Side-chain swaps in a minibinder against a WxL domain protein

The target, a WxL domain-containing protein from Bacillota: MALGNPVVTWYNNTNTTNVTNWNLGVVDADNDPTLTETQFVIWNNRGGNVAVKSMEQCTITTKDSAGGLNLPLVKETWVQARCDSMGETMFDSTTLIGATFDATGGNWKPKEHVIRAEDSAVGTGVIAGNINTGTLTTIADKQNFSKVTLRMKIPPSATAGNVDFLVRVYYTIL

The starting binder, 75 residues long: MSKLELLPGNEYVPLPPALAEEMEREARENGDPIPIQSLNLAPGLAAMSPEEKDEFYRRVLENWRAEQAARRAAR

Backbone model:
Amino acid sequence: MALGNPVVTWYNNTNTTNVTNWNLGVVDADNDPTLTETQFVIWNNRGGNVAVKSMEQCTITTKDSAGGLNLPLVKETWVQARCDSMGETMFDSTTLIGATFDATGGNWKPKEHVIRAEDSAVGTGVIAGNINTGTLTTIADKQNFSKVTLRMKIPPSATAGNVDFLVRVYYTIL
Amino acid sequence: MSKLELLPGNEYVPLPPALAEEMEREARENGDPIPIQSLNLAPGLAAMSPEEKDEFYRRVLENWRAEQAARRAAR
């Protein structure tokens, strides 16, 4: 019997509410350009009683609503991500996510940040798919979730209007 | 003053089953990662005409293929 694919869910920082959006509301870029930091718990197979495949080579980034890079939020890296589960505590130029211009190829390419599960034994970029309790407390739980904190800074030059974007967790399966 | 409405950006948007199956089959054949769509609804998806929806999903597939090809080339 082959293992099923990863089952990815996002939860709030207290692991009590399944999160389906990152709602930042209406923001006044001229007067309040830096938004509050928000921590999420990103699970593979949360509370599952059947094991699934591990998520490998995990990264996090932003995309336009169609999964491309054609959005100022993405190209200008308005969002930063740090992986709390890796012991990261600061935002800096390495935590910018979205896109970066590849001068060699003359094209935009994704700018991603590596994430991994809370238990470092799984290895860099890995979020396991073990049977777990979904409560953050057991060794198996810690192999199956990653805590990630996002922050947005909106530049003063931002155009008024609605901004729709994706936060994407990228992974492979073996 | 500049005001932005940052709509829910992380809501899961399920793909049409046929498109999802095509993407998964292509990923397995090429050894590519299976993408996890982030948590955002495309704005106005319910208001799109059938032609606009077709174009939107075509763009989704094209963006995915381009990214996978770039990742394979970087390996």

The site lay mainly on the target's strands. The binder's N-terminal strand paired with the target's backbone around Gly25 to Val27 and Gly161 to Val163, a long loop crossed target residues 166 to 173, and the second helix rested near the target's Lys63 to Gly68. All structures and binding changes were computed, not measured, each outcome reflecting how a model judged the predicted interface.

The first mutant, with tryptophan in place of Ile36, valine in place of Gln37 and glutamate in place of Ser38, ranked level with the starting design, which remained the reference. In the long loop, Trp36 added hydrogen bonds to the target's Tyr171 and reached its Asn5, while Val37 only grazed its Arg168. Residue 38 left the target's Leu166 and Arg168 for Val8. Gains and losses may have cancelled.

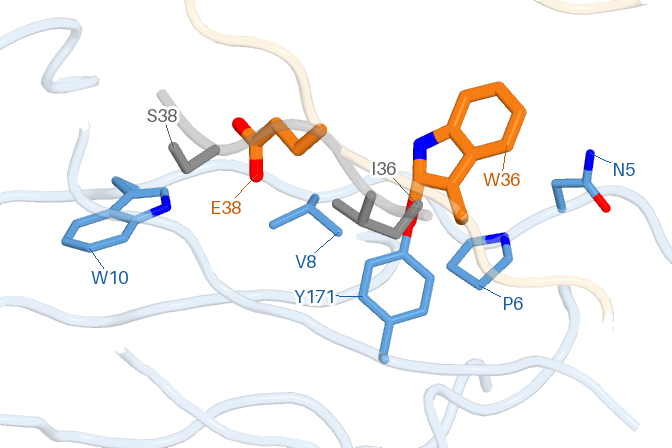
Trp36 and Glu38 near the target's Asn5, Val8 and Tyr171, with old side chains (overlaid on the new pose) gray, new ones orange and target residues blue. Each close-up shows one of several predicted models, with close polar atoms joined by dashes; the text follows the consensus of the predictions, so the two can differ.

Proline in place of Met1, valine in place of Ile36 and arginine in place of Glu67 scored far below the reference. The model could not place this mutant with confidence. Met1 had hardly touched the target and Ile36 had leaned on its Tyr171. Glu67, on the second helix, had formed a salt bridge with the target's Lys63, so charge reversal was a plausible cause, though not an isolated one.

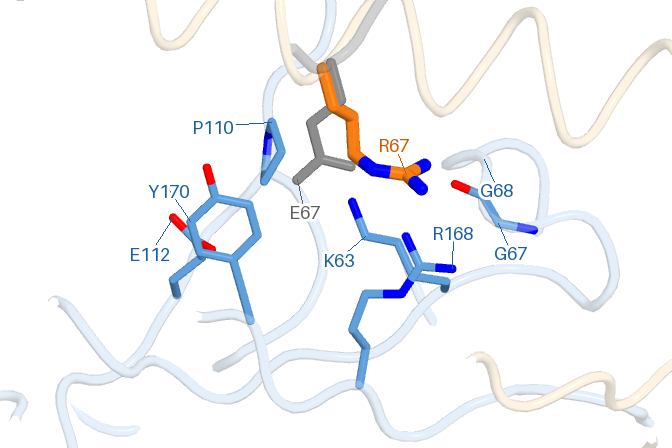
Arginine in place of Glu67, laid onto the earlier pose near the target's Lys63, Glu112 and Arg168.

With isoleucine in place of Leu7 and glutamine in place of Glu11, predicted affinity was essentially unchanged. Strand residue 7 still touched the target's Asp164, losing Asn162 but gaining a backbone hydrogen bond to Val163. Gln11, just past the strand, settled against the target's Thr20. Neither conservative swap was kept.

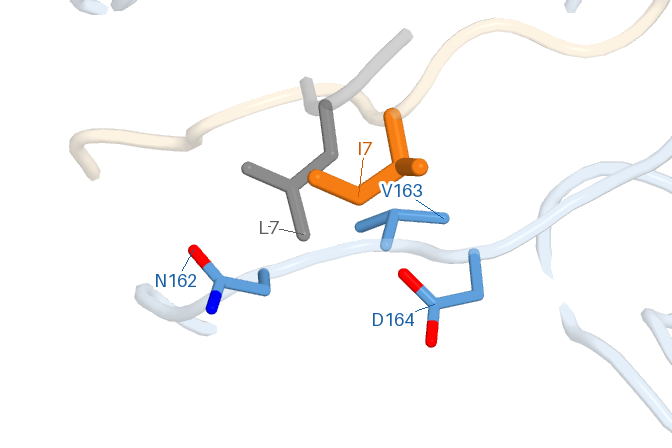
Isoleucine in place of Leu7, beside the target's Asn162, Val163 and Asp164.

Serine in place of Glu67, alone, made the binder far less likely to bind, by the model. No reliable pose emerged. Serine is short and neutral and could not replace the salt bridge to the target's Lys63. The glutamate evidently helped to anchor the helix, despite lying near the target's like-charged Glu112.

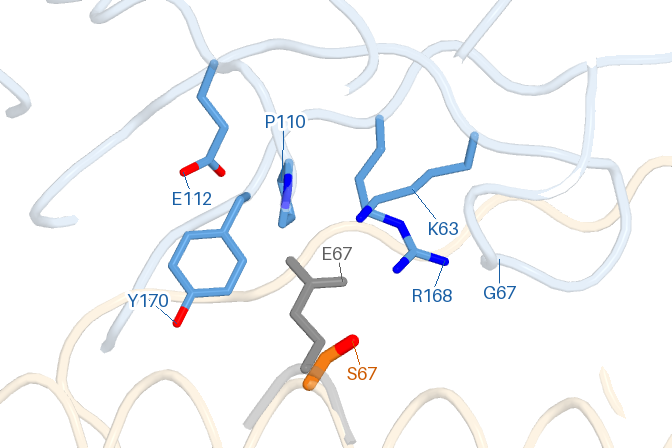
Serine in place of Glu67, laid onto the earlier pose near the target's Lys63, Pro110 and Glu112.

A mutant with isoleucine in place of Glu5, lysine in place of Pro8 and phenylalanine in place of Glu11 ranked higher and became the reference. The pose shifted, and the strand appeared to slip by one residue: Ile5 took over Leu4's backbone bond to the target's Val27 and met its nonpolar Ala29, Ile154 and Val163. Lys8, which has the backbone NH that proline lacks, paired with the target's Val163 and Phe165. Where Glu11 had only brushed the target's Thr20, Phe11 nestled among its Trp10, Val19, Trp22, Phe40 and Val167. Better strand pairing and burial of the ring could both have contributed.

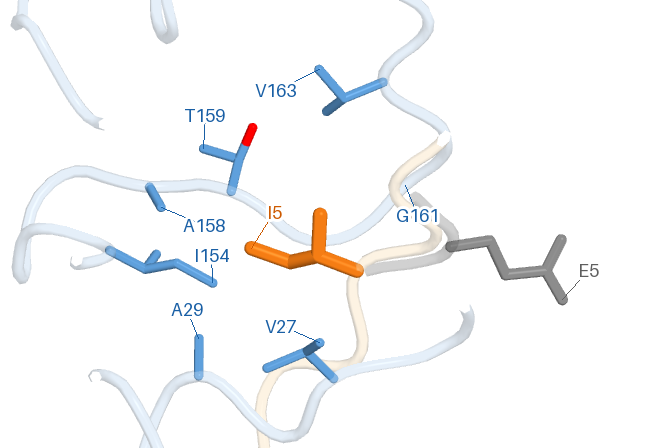
Isoleucine in place of Glu5, among the target's Val27, Ala29, Ile154 and Val163.

Glutamine in place of Glu24 with arginine in place of Glu67 ranked far lower. The resulting pose was too uncertain to read. Glu24, on the first helix, had hydrogen-bonded to the target's Asn5, as glutamine could in principle. Glu67 now bridged both Lys63 and Arg168 of the target, making a positive charge there the likelier culprit.

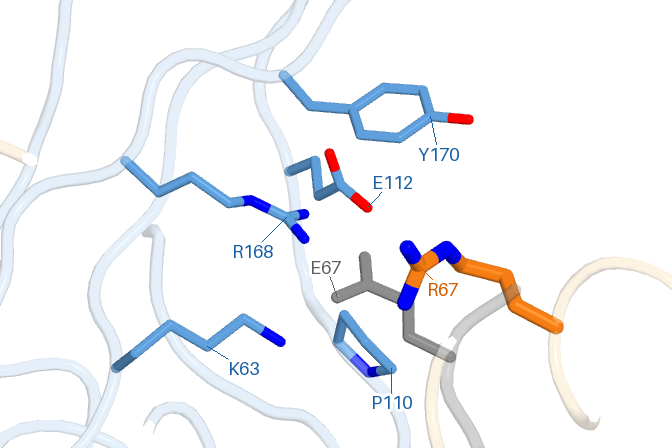
Arginine in place of Glu67, near the target's Lys63, Glu112 and Arg168.

Predicted affinity decreased with aspartate in place of Phe11 and valine in place of Gly31. Asp11 only skimmed the target's Thr20 and Asn21, abandoning the aromatic cluster, where a charge would be costly to bury. Loop residue 31 had made little contact and now made none that persisted. The lost ring probably mattered more.

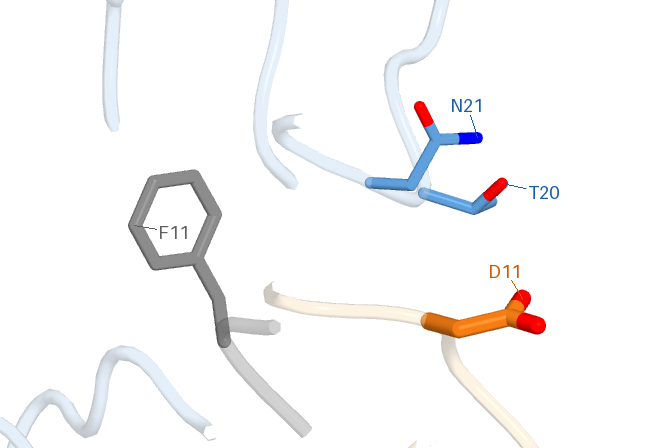
Aspartate in place of Phe11, beside the target's Thr20 and Asn21, with the old binder overlaid on the new pose.

Lysine in place of Ser2 and leucine in place of Val60 also scored below the reference. Near the N-terminus, Ser2 had hydrogen-bonded to the target's Asp28 and Asn31; lysine, despite its complementary charge, scarcely reached Asp28 or Asp30. On the second helix, Leu60 met the target's Ala66 more loosely than valine had. Both sites may favor the shorter side chain.

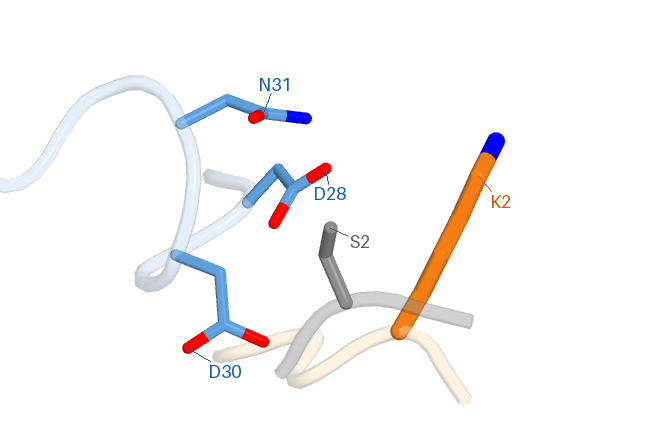
Lysine in place of Ser2, near the target's Asp28, Asp30 and Asn31.

Alanine in place of Leu6 increased predicted affinity, and this mutant became the reference. The strand residue kept its backbone bonds to the target's Gly161 and Val163 but no longer pressed on Gly25 and Val26. The binder's Leu7 gained the target's Ile154, which Ile5 lost, and Lys8 reached the target's Asn21. The smaller side chain may have let the strand settle more comfortably.

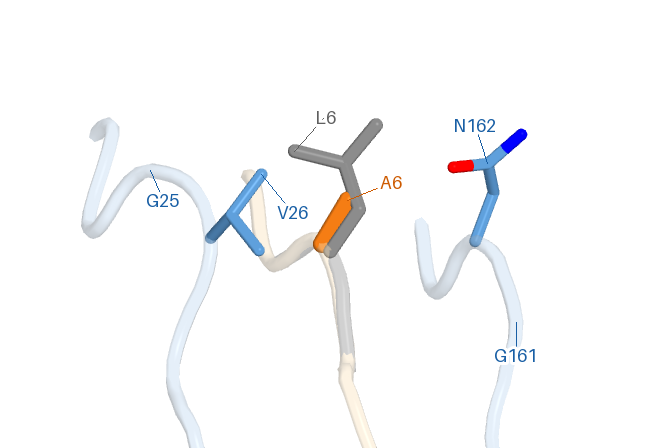
Alanine in place of Leu6, between the target's Gly25, Val26, Gly161 and Asn162.

The mutant with aspartate in place of Asn10 and glutamine in place of Ala42 was less likely to bind, by the model. Strand residue 10 retained its backbone bonds to the target's Phe165 and Val167, and loop residue 42 had no lasting contact before or after. The contacts did not explain the decline.

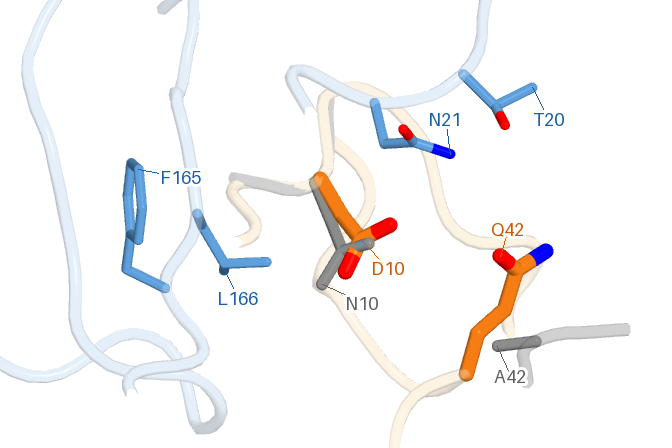
Aspartate in place of Asn10 and glutamine in place of Ala42, with the target's Thr20, Asn21, Phe165 and Leu166.

Aspartate in place of Tyr12 ranked lower than the reference. In the loop after the strand, tyrosine had lain against the target's Trp10 and Thr20 and hydrogen-bonded to the backbone of its Val8. Aspartate traded these for a salt bridge with the target's Arg168, apparently too little compensation for the ring.

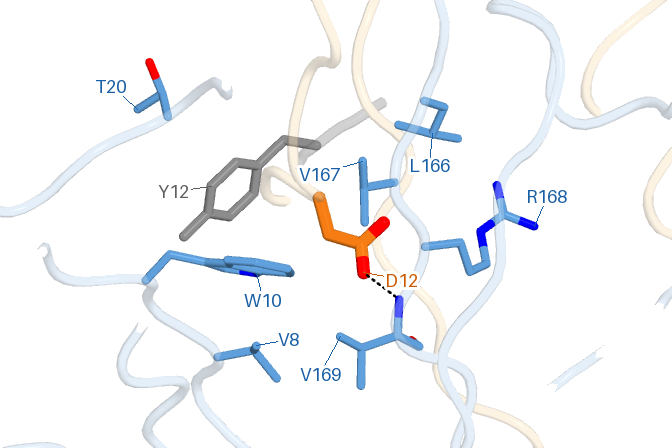
Aspartate in place of Tyr12, near the target's Val8, Trp10, Thr20 and Arg168.

Glutamate in place of Lys3, arginine in place of Ala6 and proline in place of Asn10 together scored far below the reference. Glu3 put a negative charge beside the target's Asp30 and lost lysine's hydrogen bonds to the backbone of the target's Pro156 and Ala158. Arg6 restored bulk against the target's Val26. Pro10, unable to donate a backbone hydrogen bond, lost the pairing with the target's Phe165. Any of these could have hurt.

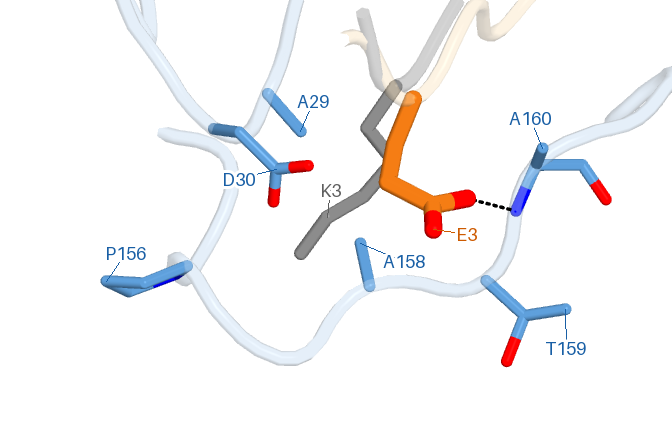
Glutamate in place of Lys3, near the target's Asp30, Pro156, Ala158 and Ala160.

Aspartate in place of Tyr12, now with glutamine in place of Pro33, scored above the reference and replaced it. Asp12 made only glancing contact with the target's Thr20 and Leu166. In the long loop, Pro33 had rested on the target's Tyr170 and Thr172; glutamine kept Tyr170 and hydrogen-bonded to Glu112, while neighboring Ile34 gained backbone pairing with the target's Tyr171. Since Asp12 alone had ranked lower, the gain pointed to Gln33, at least in this combination.

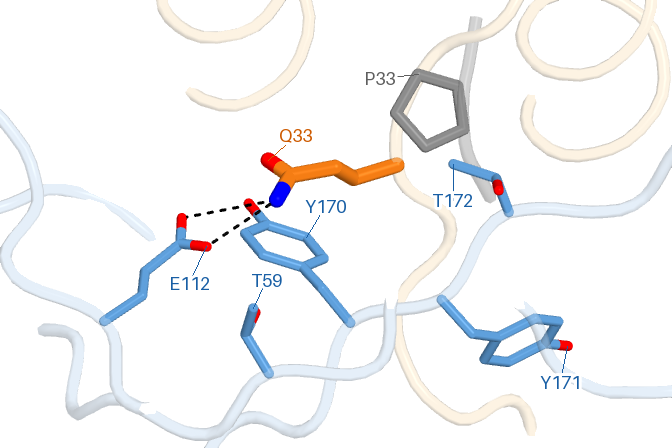
Glutamine in place of Pro33, near the target's Glu112, Tyr170 and Thr172, with the old binder overlaid on the new pose.

Predicted affinity fell sharply with glutamate in place of Ala6, arginine in place of Gln33 and aspartate in place of Glu67. Glu6, like leucine and arginine before it, pressed on the target's Val26. Arg33 lost the target's Glu112 and Tyr170. Asp67 kept the salt bridge to the target's Lys63 but no longer reached its Pro110 or Tyr170, hinting that length mattered as well as charge, although the swaps could not be separated.

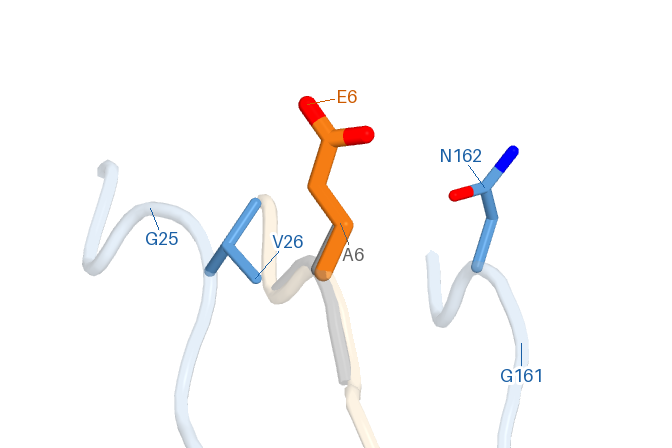
Glutamate in place of Ala6, near the target's Gly25, Val26 and Asn162.

Tyrosine in place of Ser2, methionine in place of Arg59 and tryptophan in place of Glu67 ranked far lower. The model found no convincing arrangement. Ser2 had hydrogen-bonded to the target's Asp28, and Arg59, on the second helix, had touched its Ala66. Tryptophan could not pair with the charge of the target's Lys63, which alone might account for the fall.

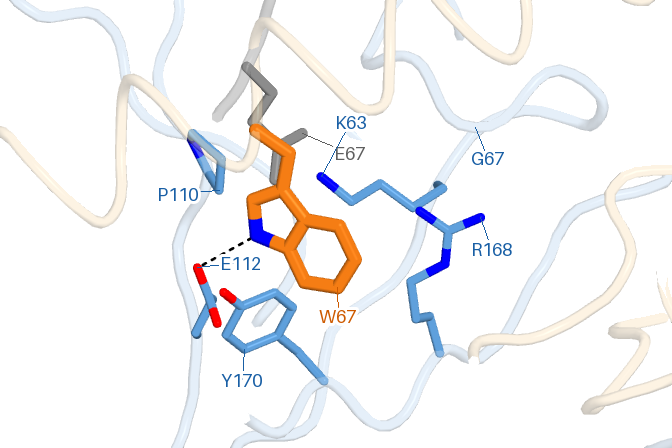
Tryptophan in place of Glu67, near the target's Lys63, Pro110 and Tyr170.

The best design carried Ile5, Ala6, Lys8, Phe11, Asp12 and Gln33. It ranked far above the start and had a confidently predicted interface.

Its sequence: MSKLIALKGNFDVPLPPALAEEMEREARENGDQIPIQSLNLAPGLAAMSPEEKDEFYRRVLENWRAEQAARRAAR

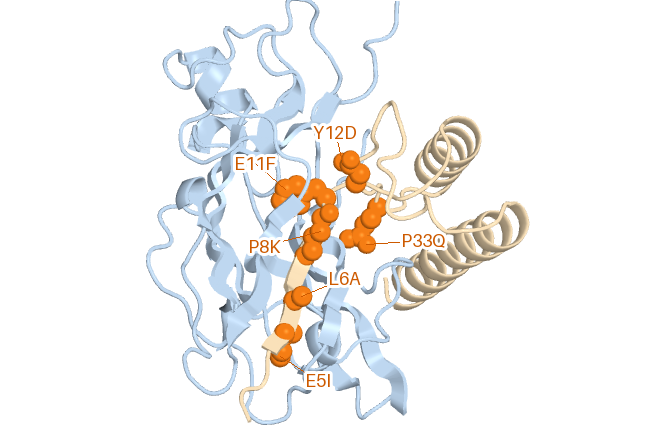
The final complex, with the target pale blue, the binder pale orange and side chains that differ from the start as orange spheres.

Against this target, the predictions favored a binder strand paired on both edges, with nonpolar Ile5 and Leu7, a small residue at 6, and no proline at 8 or 10. They favored an aromatic ring at 11 for the cluster around the target's Trp10, Trp22 and Phe40, serine at 2 and lysine at 3 beside its acidic Asp28 and Asp30, and glutamine at 33 to reach its Glu112 and Tyr170. Several of these preferences rested on combined swaps, and Asp12 showed no benefit alone. The most consistent preference was for glutamate at 67, facing the target's Lys63: every mutant without it ranked far lower. Also best avoided, by the model, were bulk at 6 and a negative charge at 3 or 11.